# Side-chain swaps in a nanobody against a RelE/ParE family toxin

The target is a type II toxin-antitoxin system RelE/ParE family toxin from Alphaproteobacteria.

Target sequence: MAKSRLEWREAARADLLAIVDYISDDNPDAALALLDDVEAKATQLVDNPKMYQAGRVAGTREMLVRKSYIVVYAEDARAVTILRVLHAAQMWPR

Starting nanobody, numbered sequentially: QVQLVETGGGLVQPGGSLRLSCTASGFTLSDYSATWYRQAPGKQRELVAVIARGGGFENYTDSVRGRFTISRDNTKNMVYLQMNSLKPEDTAVYYCNVRRAGSWGQGTQVTVSS

This is the structural model for those sequences.
């Protein structure tokens, strides 16, 4: 039986691009390494969607990537949805 | 030996199309995410497009969104950038980057001129 899908909210896609673009100014290889790590960890959530603790916002969970990036996601029977990708110092949900 | 080679550039009129190719040798491209960058004379290199190694995620800067498409063909060990509706502002040397490569290639020149 197929497990739920991995989906990326447009805000999360924009977040990740902005982070990759920012890091790429100084270190393109580090930017790609982060993208690879985020994608790999997000993909693992399909198989284990409740792996991380509940997040700041009801109905979300937060996955830490490296020491400083937080992937905010929600899960249900249909999908794991990546909602945001934030630097740990960012103000969110605002 | 590990190499990335960019090809497909050229001179084209505004509104035209080009397809850039990035060919990898000495390693398997499908194991890595890839990006296209471009650099115009006197300007800083800028990100154009990114594609994840799994092929399920791709994104573009606002200036090219809807006009450019990044893709990969893992059986040919290649990454592509399809460029449509080209504008003079797209004139630059285009580079692909993959973490495993370790260095930039020579790039491929795209010139959009009426």
């Amino acid at each position: 039986m197929a497990k739920s899908r991995l989906e990326w909210r447009e805000a999360a896609r924009a977040d990740l691009l902005a982070i990759v673009d920012y890091i790429s100014d100084d270190n393109p290889d580090a930017a790609l390494a982060l993208l690879d790590d985020v994608e790999a960890k997000a993909t693992q959530l399909v198989d284990n969607p409740k792996m991380y603790q509940a997040g700041r916002v009801a109905g979300t969970r937060e996955m830490l990537v490296r020491k400083s990036y937080i992937v905010v996601y929600a899960e249900d029977a249909r999908a794991v949805t990546i909602l945001r990708v934030l630097h740990a110092a960012q103000m969110w949900p605002r | 030996q590990v190499q990335l080679v960019e090809t497909g550039g050229g001179l084209v009129q505004p509104g035209g199309s080009l397809r850039l190719s990035c060919t990898a040798s000495g390693f398997t491209l499908s194991d890595y995410s890839a990006t296209w960058y471009r650099q115009a004379p006197g300007k800083q290199r800028e990100l154009v497009a990114v594609i994840a190694r799994g092929g399920g995620f791709e994104n573009y800067t606002d200036s090219v969104r809807g006009r450019f498409t990044i893709s990969r063909d893992n059986t040919k060990n290649m990454v592509y950038l399809q460029m449509n509706s080209l504008k003079p502002e797209d004139t630059a040397v285009y580079y692909c980057n993959v973490r495993r490569a370790g260095s930039w290639g020579q790039g491929t020149q795209v010139t959009v001129s009426s």

Every structure and effect on binding described here came from computation rather than experiment.

## Trial 1: G to K at position 54, E to D at position 58

These CDR2 swaps left predicted binding essentially unchanged, so the starting nanobody remained the working design. Before and after, position 54 hydrogen-bonded to target E39 and position 58 to target R13. Both bonds used the binder's backbone, which may explain why the new side chains mattered little.

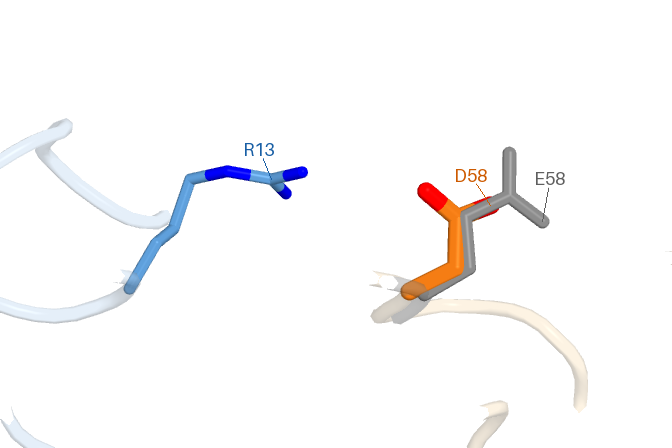
E to D at position 58 beside target R13, with the old side chain gray, the new one orange and target residues blue. The close-ups each come from a single predicted structure, whose polar contacts are dashed; the text counts only contacts that most of the models share.

## Trial 2: F to W at position 57

Predicted affinity held steady, and F57 stayed. The larger CDR2 ring lay against the same target residues, W8, R13, L16 and L35, while binder T35 lost touch with target L32. This largely hydrophobic patch apparently accepted either aromatic.

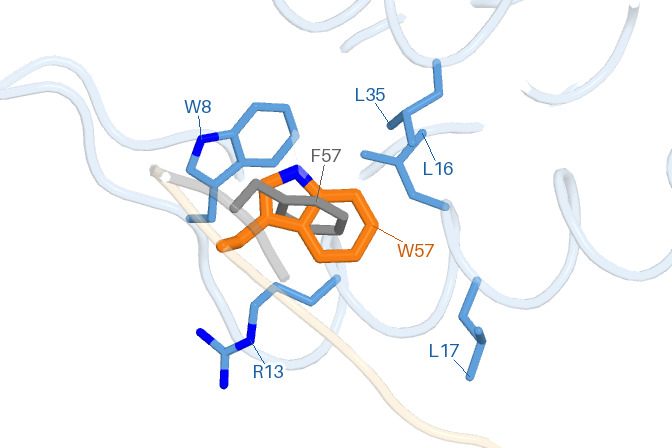
F to W at position 57, among target W8, R13, L16 and L35.

## Trial 3: N to R at position 59

The modelled interaction got weaker, and the swap was dropped. In CDR2, N59 had hydrogen-bonded to the backbone of target R13 and rested against L17. The variant could not be placed reliably, so a poor fit for a long, positive side chain near R13 is only a guess.

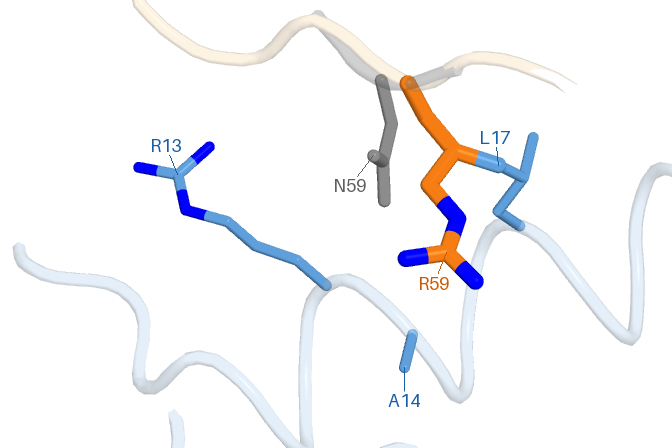
N to R at position 59, near target R13, A14 and L17.

## Trial 4: R to G at position 53, R to N at position 100

Predicted affinity increased, and both swaps entered the working design. In CDR2, a salt bridge from R53 to target D36 gave way to a backbone hydrogen bond from G53. In CDR3, N100 made a backbone bond to target D29, where R100 had lacked any stable contact.

Binder S33 gained packing and a hydrogen bond with target L32, and binder A52 reached target L35, although binder N97 and R99 let go of D29. Removing bulk may have let the loops settle closer, but neither swap could be credited alone.

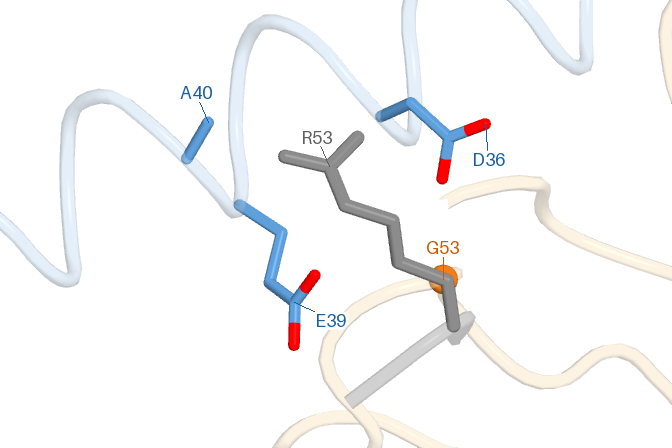
R to G at position 53, near target D36, E39 and A40.

## Trial 5: G to T at position 56

This CDR2 swap was predicted to stabilize the complex and was carried forward. G56 had offered only a backbone bond to target E39. T56 kept it, added hydrogen bonds to target W8 and E39, and packed against L6 and E39. Threonine carries both a hydroxyl and a methyl group, which probably suited this partly polar, partly greasy spot between target strand and helix.

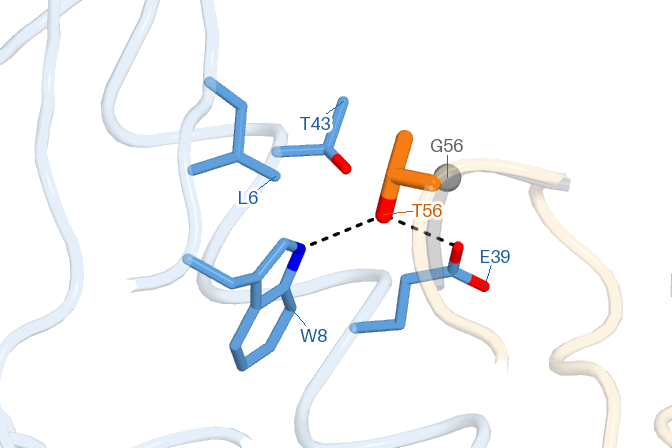
G to T at position 56, with target L6, W8, E39 and T43.

## Trial 6: A to W at position 52, G to L at position 53

Predicted binding was sharply reduced, and both CDR2 swaps were discarded. W52 added target W8 and L16 to alanine's partners, L35 and E39. However, L53 traded glycine's backbone bonds to target D36 and E39 for packing on E39. Binder G54 also lost its bond to E39, and binder S33 lost target L32. The extra bulk seemingly cost more in hydrogen bonds than it returned in packing.

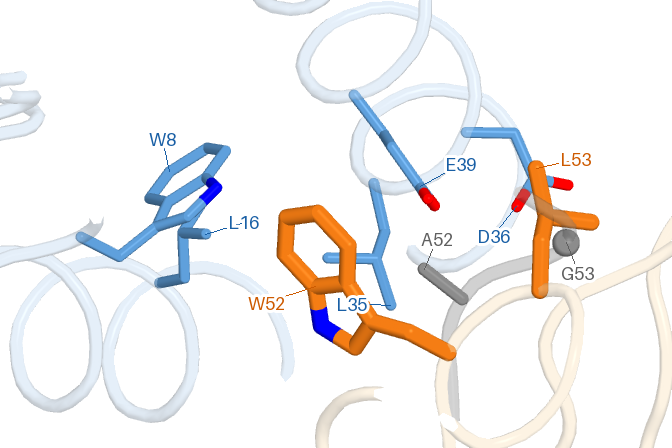
A to W at position 52 and G to L at position 53, near target W8, L35, D36 and E39.

## Trial 7: G to R at position 53, G to L at position 54

The modelled interaction was about as strong as before, so neither swap was kept. R53 held the backbone bond to target E39 but lost the one to D36, without recovering its original salt bridge. Binder S33 again lost target L32. Meanwhile, L54 added packing on E39, so gains and losses may have cancelled.

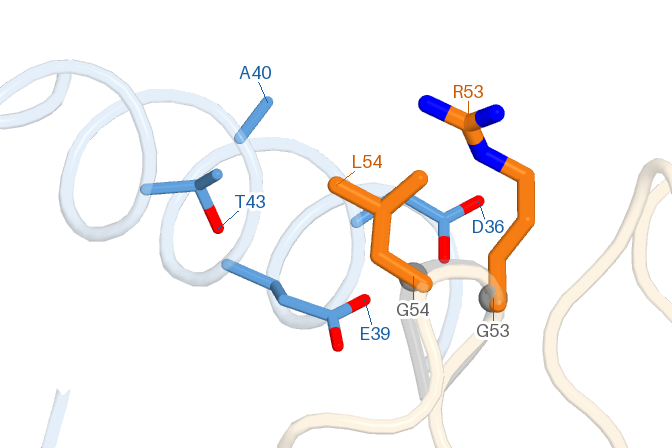
G to R at position 53 and G to L at position 54, beside target D36, E39 and T43.

## Trial 8: S to N at position 33, A to N at position 52

This pair was predicted to destabilize the complex greatly and was set aside. S33, in CDR1, had hydrogen-bonded to target D36 and the L32 backbone, while A52 had nestled against target L35 and E39. The variant's position on the target was uncertain, but asparagine may have been too large for either site.

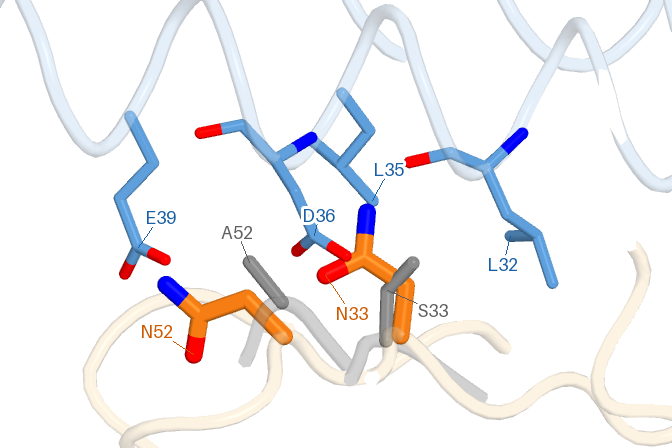
S to N at position 33 and A to N at position 52, overlaid on the earlier pose near target L32, L35, D36 and E39.

## Trial 9: S to I at position 33, F to S at position 57

Predicted affinity decreased steeply, and the working design stood. No trustworthy model of the complex emerged. Isoleucine lacks the hydroxyl that S33 had offered the target helix, and serine lacks the ring that had covered target W8, L16 and L35. Either loss could have been responsible.

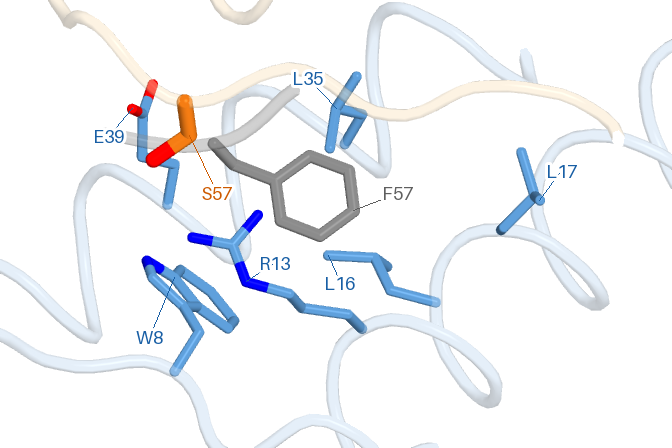
F to S at position 57, overlaid on the earlier pose near target W8, R13, L16 and L35.

## Trial 10: Y to D at position 32, G to I at position 55

The variant was predicted to bind more weakly and was not kept. Position 32 in CDR1 only grazed target D36 with either residue, and position 55 in CDR2 retained its backbone bond to target E39. These contacts did not explain the decline.

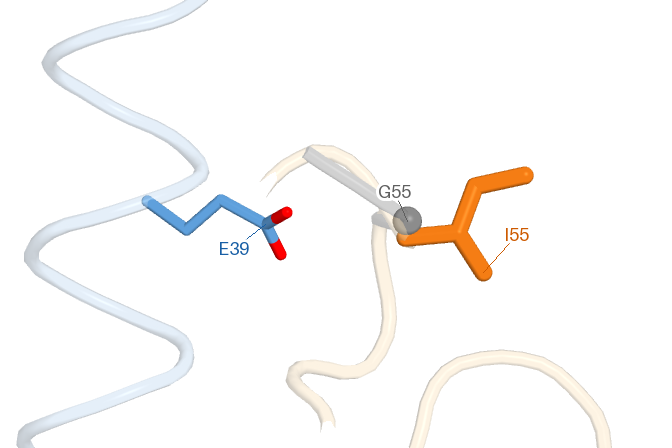
G to I at position 55, beside target E39.

## Trial 11: G to L at position 54, E to Y at position 58

Predicted binding was improved, and both swaps joined the working design. L54 kept the backbone bond to target E39 and laid its side chain against E39 and T43. Y58, like E58, bonded to target R13 through its backbone. Leucine's added packing plausibly helped, although trial 7 had included it without a net gain, and tyrosine's share was unresolved.

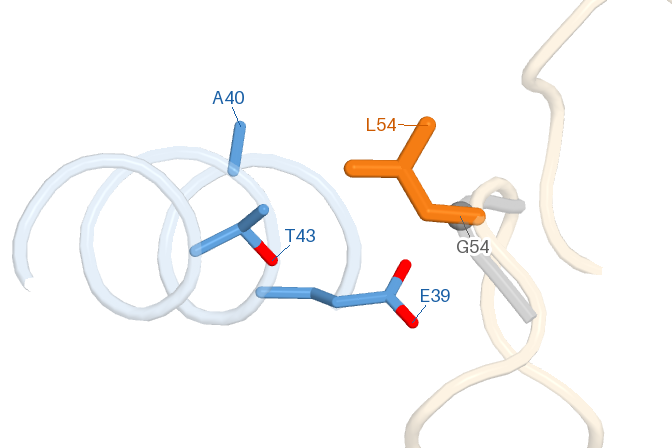
G to L at position 54, with target E39, A40 and T43.

## Trial 12: L to I at position 29

Predicted affinity scarcely moved, and binder L29 was retained. Neither side chain at this CDR1 position made lasting contact with the target, so little effect was to be expected.

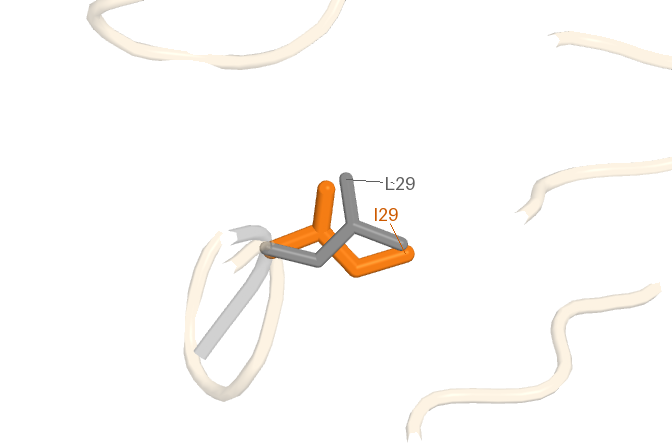
L to I at position 29, with no target residue close enough to draw.

## Trial 13: T to G at position 56

This reversal weakened the modelled interaction, so T56 stayed. Glycine kept only the backbone bond to target E39, giving up the side-chain bond to E39 and the bonds to target W8. Together with trial 5, this isolated threonine's predicted benefit in two different backgrounds.

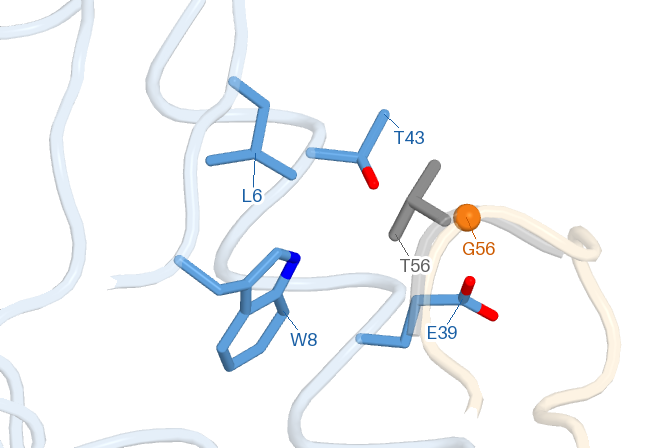
T to G at position 56, near target L6, W8, E39 and T43.

## Trial 14: N to A at position 59, N to K at position 100

Predicted binding was effectively unchanged, and both asparagines remained. A59 lost the hydrogen bond to target R13 but still touched L17, while K100 preserved the backbone bond to target D29. The lost bond therefore seemed dispensable, unless lysine compensated for it.

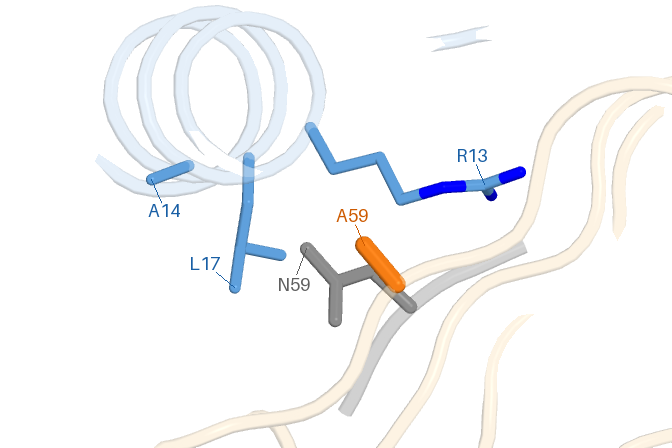
N to A at position 59, beside target R13, A14 and L17.

## Trial 15: G to V at position 53, R to Y at position 99

Predicted affinity decreased, and the pair was dropped. In CDR3, Y99 packed against target D29, L32 and A33 but, being uncharged, could not keep arginine's salt bridge to D36. V53 touched D36 in place of hydrogen-bonding to it, and binder S33 lost target L32 and its backbone bond to D36. Both swaps loosened the polar contacts around D36, a likely cause.

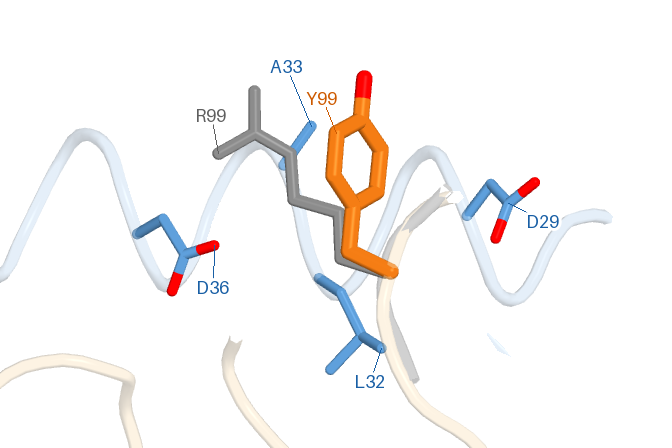
R to Y at position 99, among target D29, L32, A33 and D36.

## Trial 16: L to V at position 54, Y to Q at position 58

The modelled interaction got much weaker, and neither swap was adopted. The shorter V54 still touched target E39 but no longer reached T43, while Q58 kept the backbone bond to target R13. So small a change in contacts did not account for so large a drop.

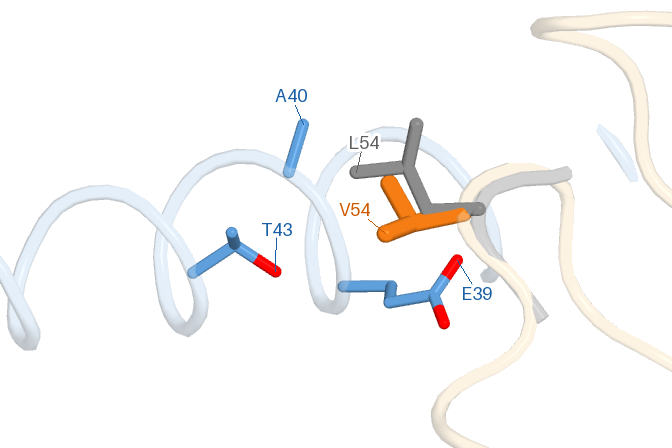
L to V at position 54, near target E39, A40 and T43.

## Trial 17: S to L at position 33

This variant was predicted to bind far more weakly, so S33 stayed. Leucine touched target L35 and kept the backbone bond to D36, but lost serine's side-chain bonds to D36 and the L32 backbone. Binder G53 also lost its bond to D36, and binder L54 slipped off target T43. In line with trials 8 and 9, the site appeared to need a small hydrogen-bonding side chain.

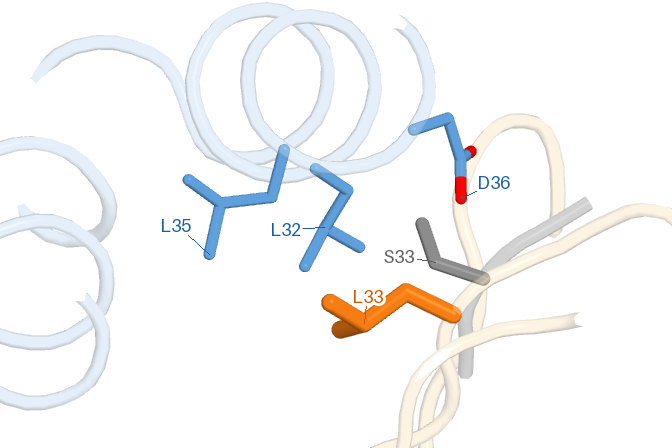
S to L at position 33, with target L32, L35 and D36.

## The final design and what the target favors

The best design overall came from trial 11. It carried G53, L54, T56, Y58 and N100, and was predicted to bind far more tightly than the starting nanobody, in a confidently modelled pose.

Final sequence: QVQLVETGGGLVQPGGSLRLSCTASGFTLSDYSATWYRQAPGKQRELVAVIAGLGTFYNYTDSVRGRFTISRDNTKNMVYLQMNSLKPEDTAVYYCNVRNAGSWGQGTQVTVSS

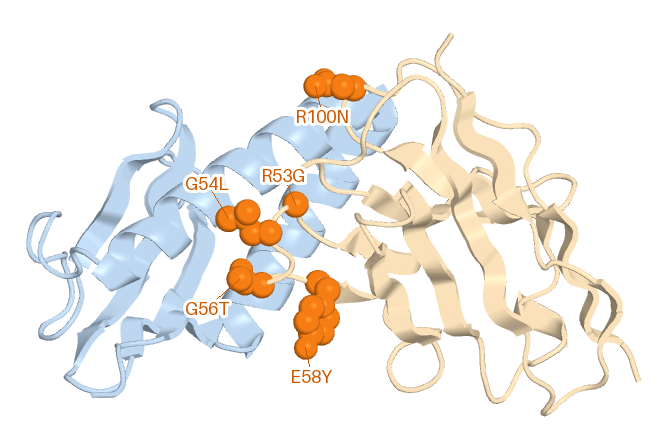
The whole final complex, with the target pale blue, the binder pale orange and side chains that differ from the start as orange spheres.

The predictions favor a binder that hydrogen-bonds to target D36 and E39 while covering the neighboring hydrophobic surface. Single swaps gave the clearest evidence: serine at binder position 33 for target L32 and D36, threonine at 56 for target W8 and E39, and either F or W at 57 for the patch around target W8, L16 and L35.

Paired swaps suggested, less firmly, alanine at 52 and glycine at 53 for a close backbone approach, leucine at 54 to reach target T43, and arginine at 99 to pair with target D36. Positions 58 and 100 bonded through their backbones, leaving their side-chain preferences unsettled, though Y58 is worth keeping alongside L54.

The predictions argue against larger side chains at 33, added bulk across 52 and 53, arginine at 59, and removing the threonine at 56. On this target, new packing tended to disappoint when it displaced the hydrogen bonds around D36.